Client: The target is a Dps family protein from an unclassified Psychrobacter.

Target sequence: MTTNQIGLETKDMSSVIEKLNDLLSSYHIFYINVRGYHWNVKGEHFFSLHVKFEELYTALQLQIDEIAERILTLGGTPLHAYSDFAQHSSIKEDKNVFDGRKCVEGLVNGLQELIKEQREVAEAAEAVEDQGSSDLVTEYVQEQEKLIWMYNAFLG

Starting minibinder: NEEATAEVRELWQEMDDIGNEFYEDARENAYGDPELYERLEREAYERQQKAWKRMEEVWDEAQ

The predicted pose of the binder on its target:
């Protein structure tokens, strides 16, 4: 009998997959928000922030791929429709933001929300001994904590 | 750590100053000269990246 030969069938990954798809959705909404900040920021902080927003959304794009690949590895299907991203995201679209400080406030709020969701992923992953998912999101949390600290210093 | 936060705020101000100096220099001296504009832009970017690298070092030291 081949039941349980690989051990993976004894673990229900559906909670981790669902939370990773929620996270994937939040990453897409945050990604487009940061692209909007990059395109639209005006004023005295333009030349310091414009490049940093680009670097952030470039990193987010890579992390999006890594999250989707993890979902596939667990046997799930990554969400892949804008309507699904908007529905499942805990981050809301942030439209018509032109002021540099307001862009940075939105950026920090988005990172804080990602950190919250990633801690929930890690908790769900630990419950089913999914070290790979827990390790993945913990690396993102550590980098995002650094970014929040830097941008909070900007905000004063 | 308030000293670390203060240094990072000063580094953000430095990045603003570098970018605004680039803009004023480019507007005054690189009008119609795209090679000079690109050189000034690259030099400003490199100086800003140095400030950012210092911010990362301050974070690492505070850990």
């Amino acid at each position: 009998m081949t039941t349980n030969q690989i051990g993976l069938e004894t673990k229900d990954m559906s909670s981790v997959i669902e939370k990773l798809n929620d996270l994937l959705s939040s990453y897409h909404i945050f990604y487009i928000n940061v692209r909007g900040y990059h395109w639209n920021v005006k004023g005295e902080h333009f030349f310091s922030l414009h490049v940093k927003f680009e670097e952030l959304y470039t990193a987010l794009q890579l992390q999006i791929d890594e999250i989707a690949e993890r979902i596939l590895t667990l046997g799930g299907t990554p969400l892949h429709a804008y309507s699904d991203f908007a529905q499942h995201s805990s981050i809301k679209e942030d439209k018509n933001v032109f002021d540099g400080r307001k862009c940075v406030e939105g950026l920090v709020n988005g990172l804080q929300e990602l950190i919250k969701e990633q801690r929930e992923v890690a908790e769900a992953a630990e419950a089913v001994e999914d070290q790979g998912s827990s390790d993945l999101v913990t690396e993102y949390v550590q980098e995002q904590e650094k970014l929040i600290w830097m941008y909070n210093a900007f905000l004063g | 750590n308030e000293e670390a936060t203060a240094e990072v705020r000063e580094l953000w101000q430095e990045m603003d100053d570098i970018g605004n100096e680039f803009y004023e220099d480019a507007r005054e001296n690189a009008y119609g000269d795209p090679e000079l504009y690109e050189r000034l832009e690259r030099e400003a970017y490199e100086r800003q990246q140095k400030a950012w690298k210092r911010m990362e070092e301050v974070w690492d030291e505070a850990q």

Consultant: Every structure and binding effect here is a computed prediction, not a measurement.

Client: As a first step, would the binder mutation W12M disrupt binding?

Consultant: Yes, predicted binding is severely disrupted. W12, on the binder's first helix, rests against target L49, Y151 and F154 and hydrogen-bonds to the backbone of M150. With methionine, the binder has no reliable placement, probably because it lacks both the broad ring and its NH donor. The starting design remains the parent, our best so far.

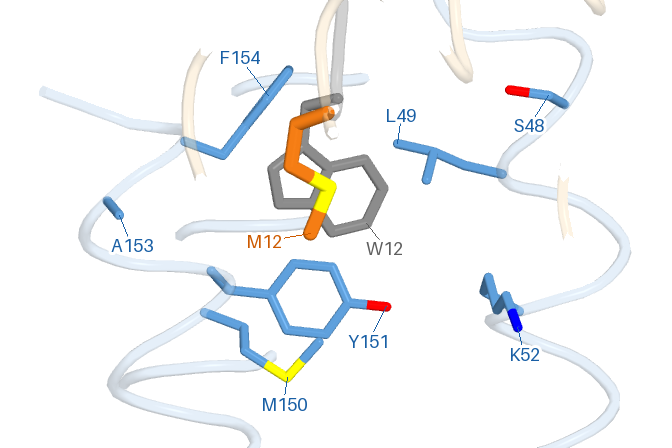
W12M near target L49, M150, Y151 and F154, with the old side chain gray, the new one orange and target residues blue. The close-ups each come from a single predicted structure, whose polar contacts are dashed; the discussion ignores those that don't recur across predictions.

Client: Will Q49K, E56R and V58L let the binder engage the target more strongly?

Consultant: No, less strongly, by prediction. On the second helix, K49 loses the hydrogen bond to target K52, while L58 still touches target W149. R56 trades a salt bridge with target K146 for one with E143, placing two positive charges close together. That may hurt, although binder D60 now pairs with K146 and no mutation is isolated. The parent stays.

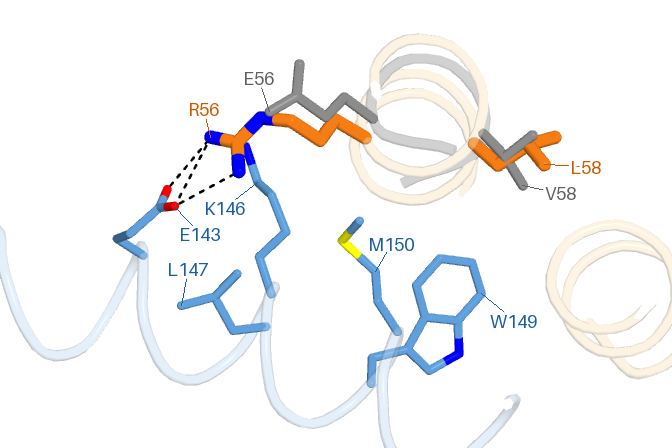
E56R and V58L beside target E143, K146, W149 and M150.

Client: Is the effect of V8F, M15I and D16S on affinity positive, negative, or null?

Consultant: Strongly negative in the prediction. In the parent, V8 touches target W149 and A153, M15 meets target S48 and K52, and D16 hydrogen-bonds to target H45 and S48. The mutant has no dependable bound arrangement and is dropped. Crowding by phenylalanine or serine's shorter reach could each contribute.

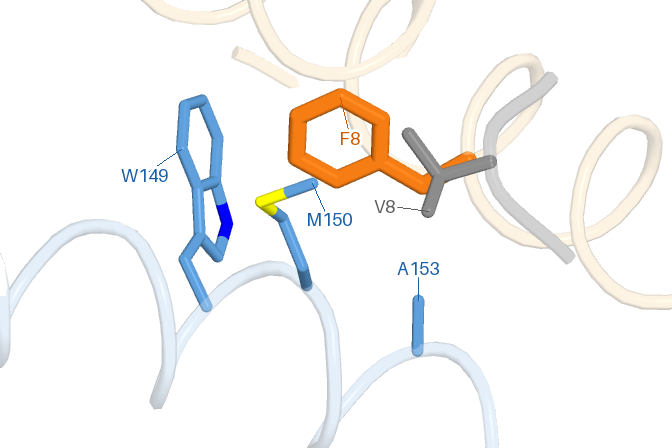
V8F beside target W149, M150 and A153.

Client: If V8E were adopted, would it be worth keeping?

Consultant: No, predicted binding declines sharply. Glutamate still touches target W149 and A153, so the likely problem is chemistry: a carboxylate against these nonpolar groups gives up water without gaining a charged partner.

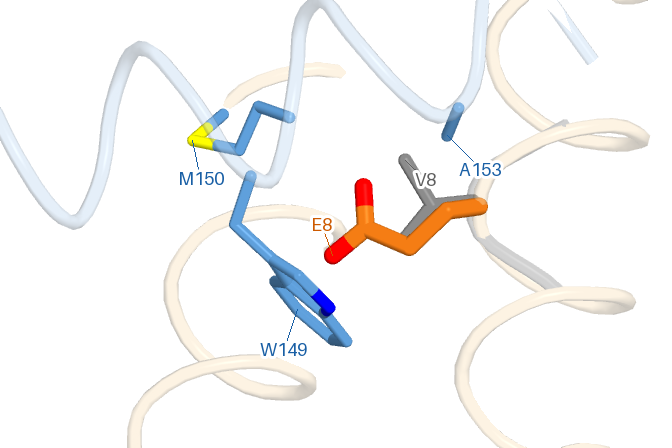
V8E with target W149, M150 and A153.

Client: What's Q48L likely to do to binding?

Consultant: Likely enhance it, the predictions say. Glutamine, on the second helix, hydrogen-bonds to the backbone of target F47. Leucine instead fits against target F47, S48 and V51, suggesting that nonpolar coverage is worth more here than that bond. Binder Y23 also gains target F46, binder A44 gains F47, and binder Q49 switches its hydrogen bond from target K52 to E55. This becomes the parent.

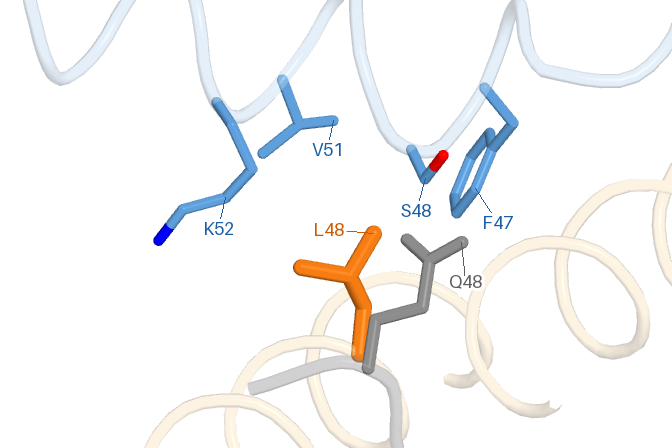
Q48L among target F47, S48, V51 and K52.

Client: After R9F, F22V and W59L, does binding go down?

Consultant: Yes, predicted binding goes far down. Binder position 9 only grazes the target either way. V22 loses the ring's contact with target F47, and L59 offers less surface to target K146 and W149. Binder Y23 also leaves target F46, and binder E56 loses its salt bridge. Removing two aromatic rings is a plausible cause, but their effects cannot be separated. None is kept.

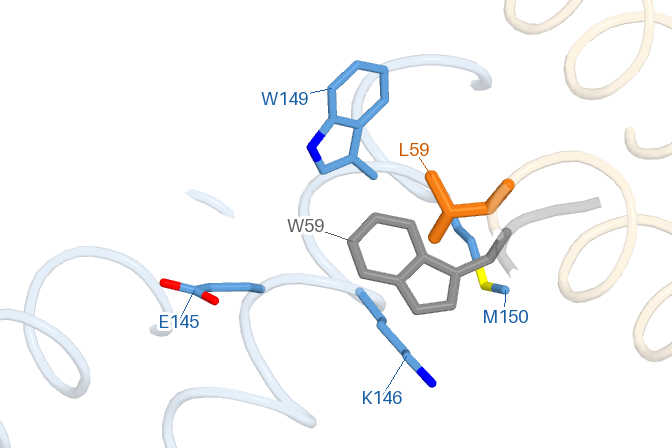
W59L next to target E145, K146 and W149.

Client: Would Q49E disrupt binding?

Consultant: No, modeled binding looks undisturbed. A hydrogen bond to target E55 gives way to two neighboring negative charges. That sounds unfavorable, and the contacts don't explain the tolerance. The parent keeps Q49.

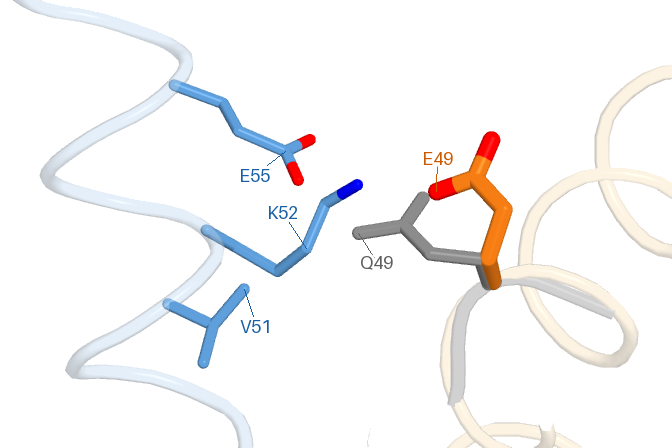
Q49E near target V51, K52 and E55.

Client: Will I18V let the binder engage more strongly?

Consultant: No, it is expected to bind about as strongly. Either side chain only brushes target F47 from the first helix, so trimming one carbon probably costs little. The parent is unchanged.

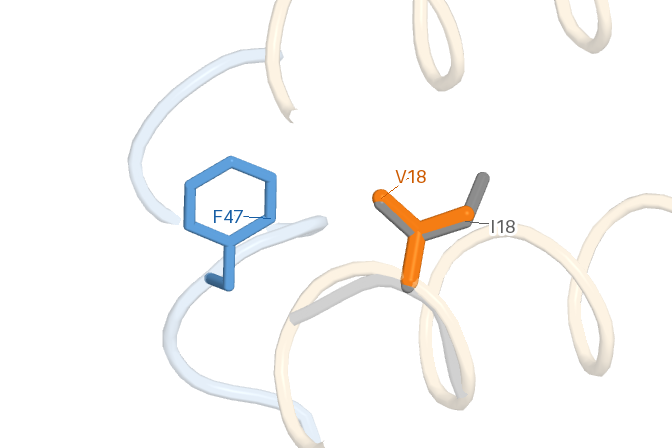
I18V alongside target F47.

Client: Is the effect of V8I, E56Q and W59F positive, negative, or null?

Consultant: Negative for predicted affinity. I8 keeps target W149 and A153, and F59 keeps target K146 and W149. Neutral Q56 cannot form the salt bridge to K146, though binder D60 takes it over and binder R9 gains a hydrogen bond to the backbone of target F154. Extra bulk at 8 or a smaller ring at 59 might fit less well, but the contacts don't settle it. This step is discarded.

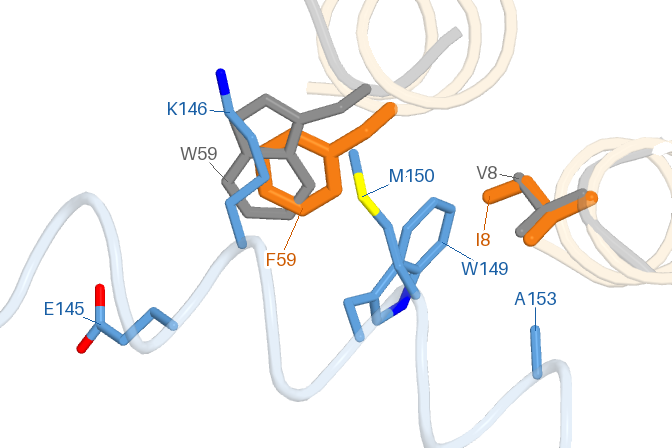
W59F and V8I around target K146, W149 and A153.

Client: Would D16E be worth keeping for binding purposes?

Consultant: Not especially; computed binding barely changes. The longer acid keeps its hydrogen bond to target H45, loses the one to S48 and approaches negatively charged E44. Meanwhile, target A153 gains contact with binder W12 and loses binder T5. The S48 bond appears dispensable, but D16 stays.

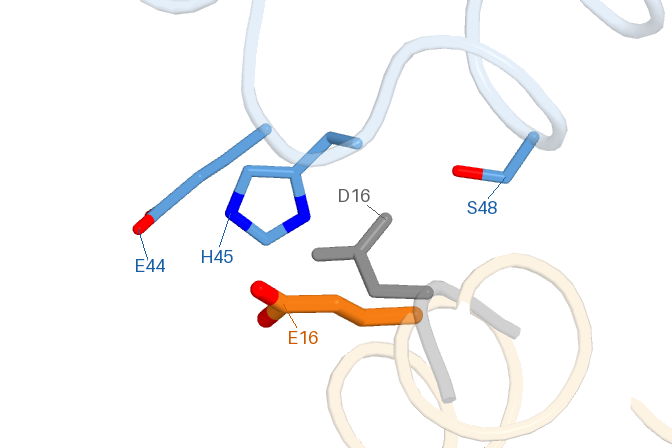
D16E beside target E44, H45 and S48.

Client: What are N20H, Y45L and Q49E likely to do?

Consultant: Likely enhance binding, as modeled. H20 hydrogen-bonds to the backbone of target loop residue E44, which the parent's asparagine scarcely reaches. L45 gives up tyrosine's hydrogen bond to target E55 but keeps V51 and adds F47, extending the nonpolar cover. E49 makes no lasting contact. Since Q49E alone is neutral, the gain probably comes from H20, L45 or both. All three enter the parent.

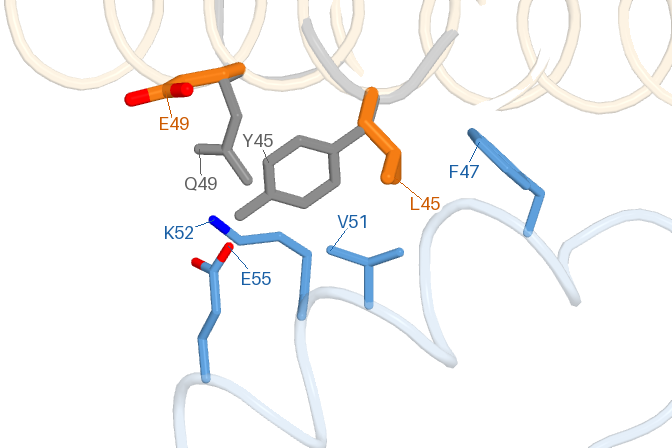
Y45L and Q49E near target F47, V51 and E55.

Client: With E24D, P34R and W59Y, is binding going down?

Consultant: No, it stays level in the prediction. Binder positions 24 and 34 have no persistent target contact before or after. Y59 lies against target K146 and W149 as tryptophan does, so tyrosine seems an adequate substitute. This step isn't carried forward.

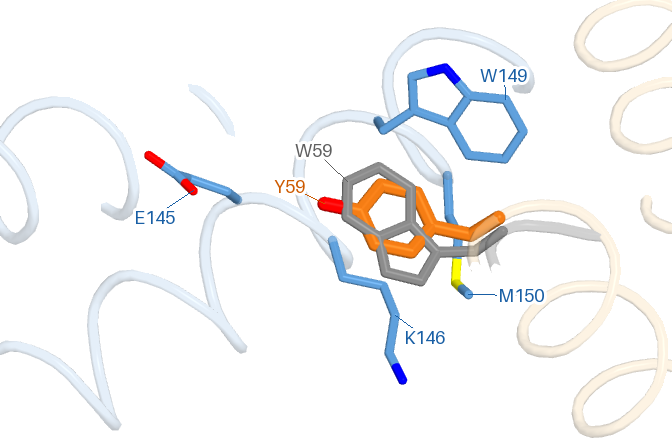
W59Y with target E145, K146 and W149.

Client: Would I18A, F22S and L48F disrupt binding?

Consultant: Yes, predicted binding weakens. A18 and S22 no longer reach target F47, while F48 keeps leucine's partners. Binder A44 and L45 also lose F47, and binder Y23 loses target F46. Despite new contacts from binder T5 and W12, the enclosure around F47 seems to loosen, perhaps through the smaller side chains, the bulkier F48 or both. The parent stands.

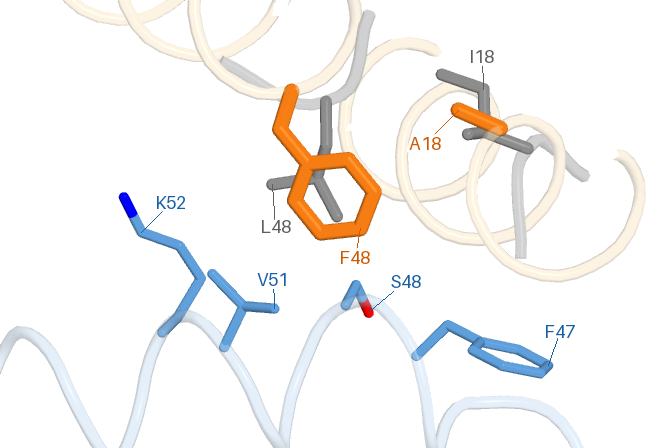
L48F and I18A around target F47, S48 and V51.

Client: Will R9Y, G19V and A44V make the binder engage more strongly?

Consultant: No, far less strongly, by prediction. Binder position 9 shifts from target A153 to F154. V19 now presses on target F47, but binder positions 44 and 45 lose that ring, and binder M15 and Y23 lose target S48 and F46, respectively. The added valines may crowd the space F47 occupies, though R9Y could contribute. All are dropped.

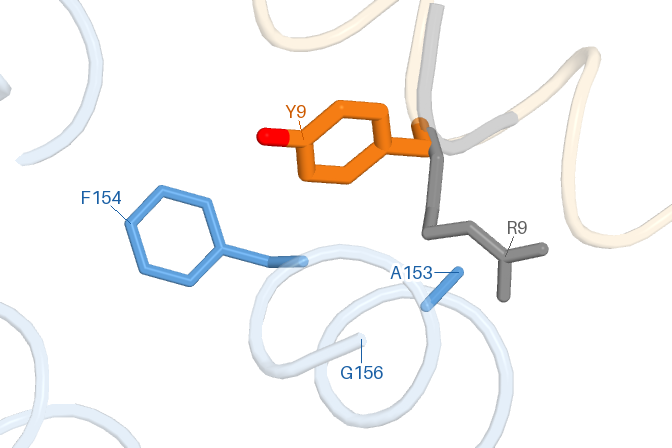
R9Y near target A153, F154 and G156.

Client: Are T5V, V8A and W59Y positive, negative, or null for affinity?

Consultant: Positive, as computed. V5 settles against target W149, which threonine only skims. A8 keeps W149 but releases target A153, which binder W12 now touches. Y59 retains target K146 and W149, and the K146 salt bridge passes from binder E56 to D60. W59Y looks neutral in its earlier combination, so a better fit from positions 5 and 8 is a reasonable, unproven explanation. This is the new parent.

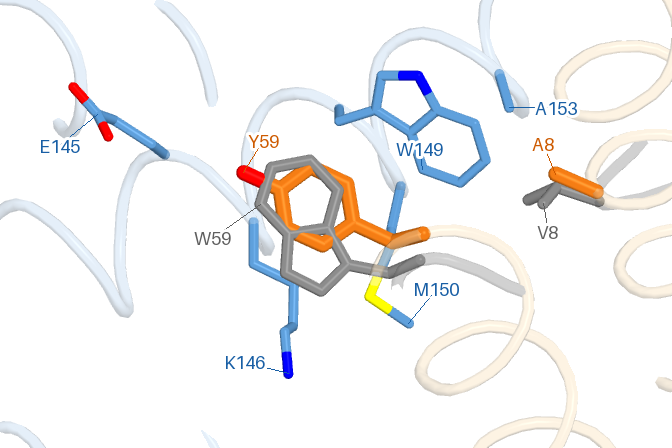
W59Y and V8A beside target K146, W149 and A153.

Client: If R9I were adopted, would it be worth keeping?

Consultant: Not especially; predicted binding hardly moves. Both side chains touch target A153, suggesting that this contact doesn't need arginine's charge. R9 stays.

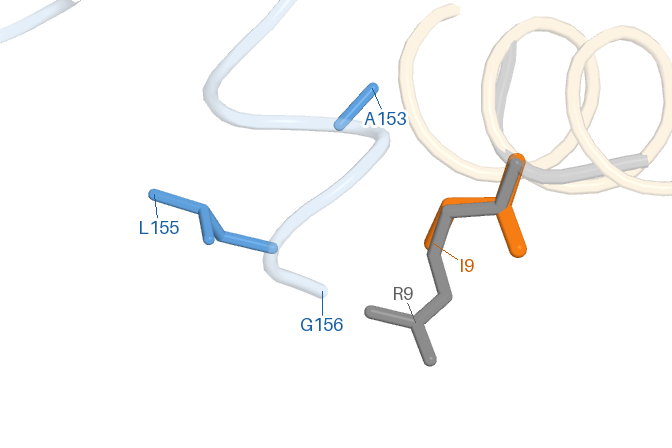
R9I near target A153, L155 and G156.

Client: Which design is best overall?

Consultant: The parent carrying T5V, V8A, N20H, Y45L, Q48L, Q49E and W59Y. Its predicted binding is far better than the starting design's, and its interface is modeled with confidence.

Final sequence: NEEAVAEARELWQEMDDIGHEFYEDARENAYGDPELYERLEREALERLEKAWKRMEEVYDEAQ

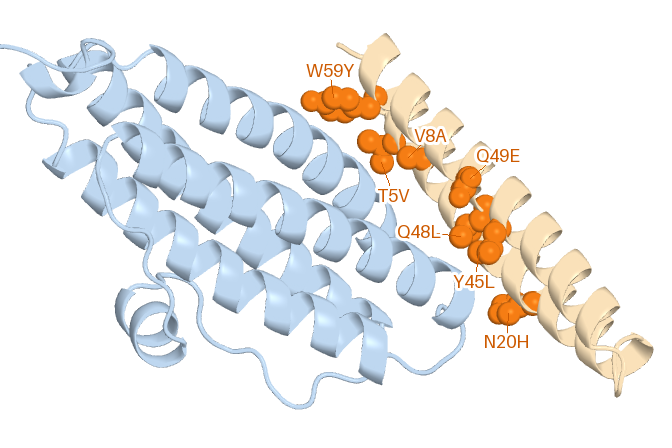
The whole final complex, with the target pale blue, the binder pale orange and side chains that differ from the start as orange spheres.

Client: So what does this target want from a binder?

Consultant: The predictions favor close nonpolar coverage of two patches. Around target F47 and V51, they favor leucines at binder 45 and 48, aromatic F22 and Y23, and small residues at 19 and 44. L48 has the clearest support, since it helps on its own.

Along the target helix from K146 to F154, they favor binder W12, with its large ring and hydrogen bond. Binder V5, A8 and Y59 surround target W149, and tryptophan also serves at 59. Binder W52 and M55 cover target M150, though neither is varied. Polar contacts complete the interface: an acid at binder 16 for target H45, binder H20 for the backbone of target E44, and an acid at binder 56 or 60 for target K146.

The predictions argue most directly against methionine at binder 12 and a negative charge at 8. From combined mutations, they also caution against enlarging 8, shrinking 22, crowding target F47 and placing a positive charge beside target K146.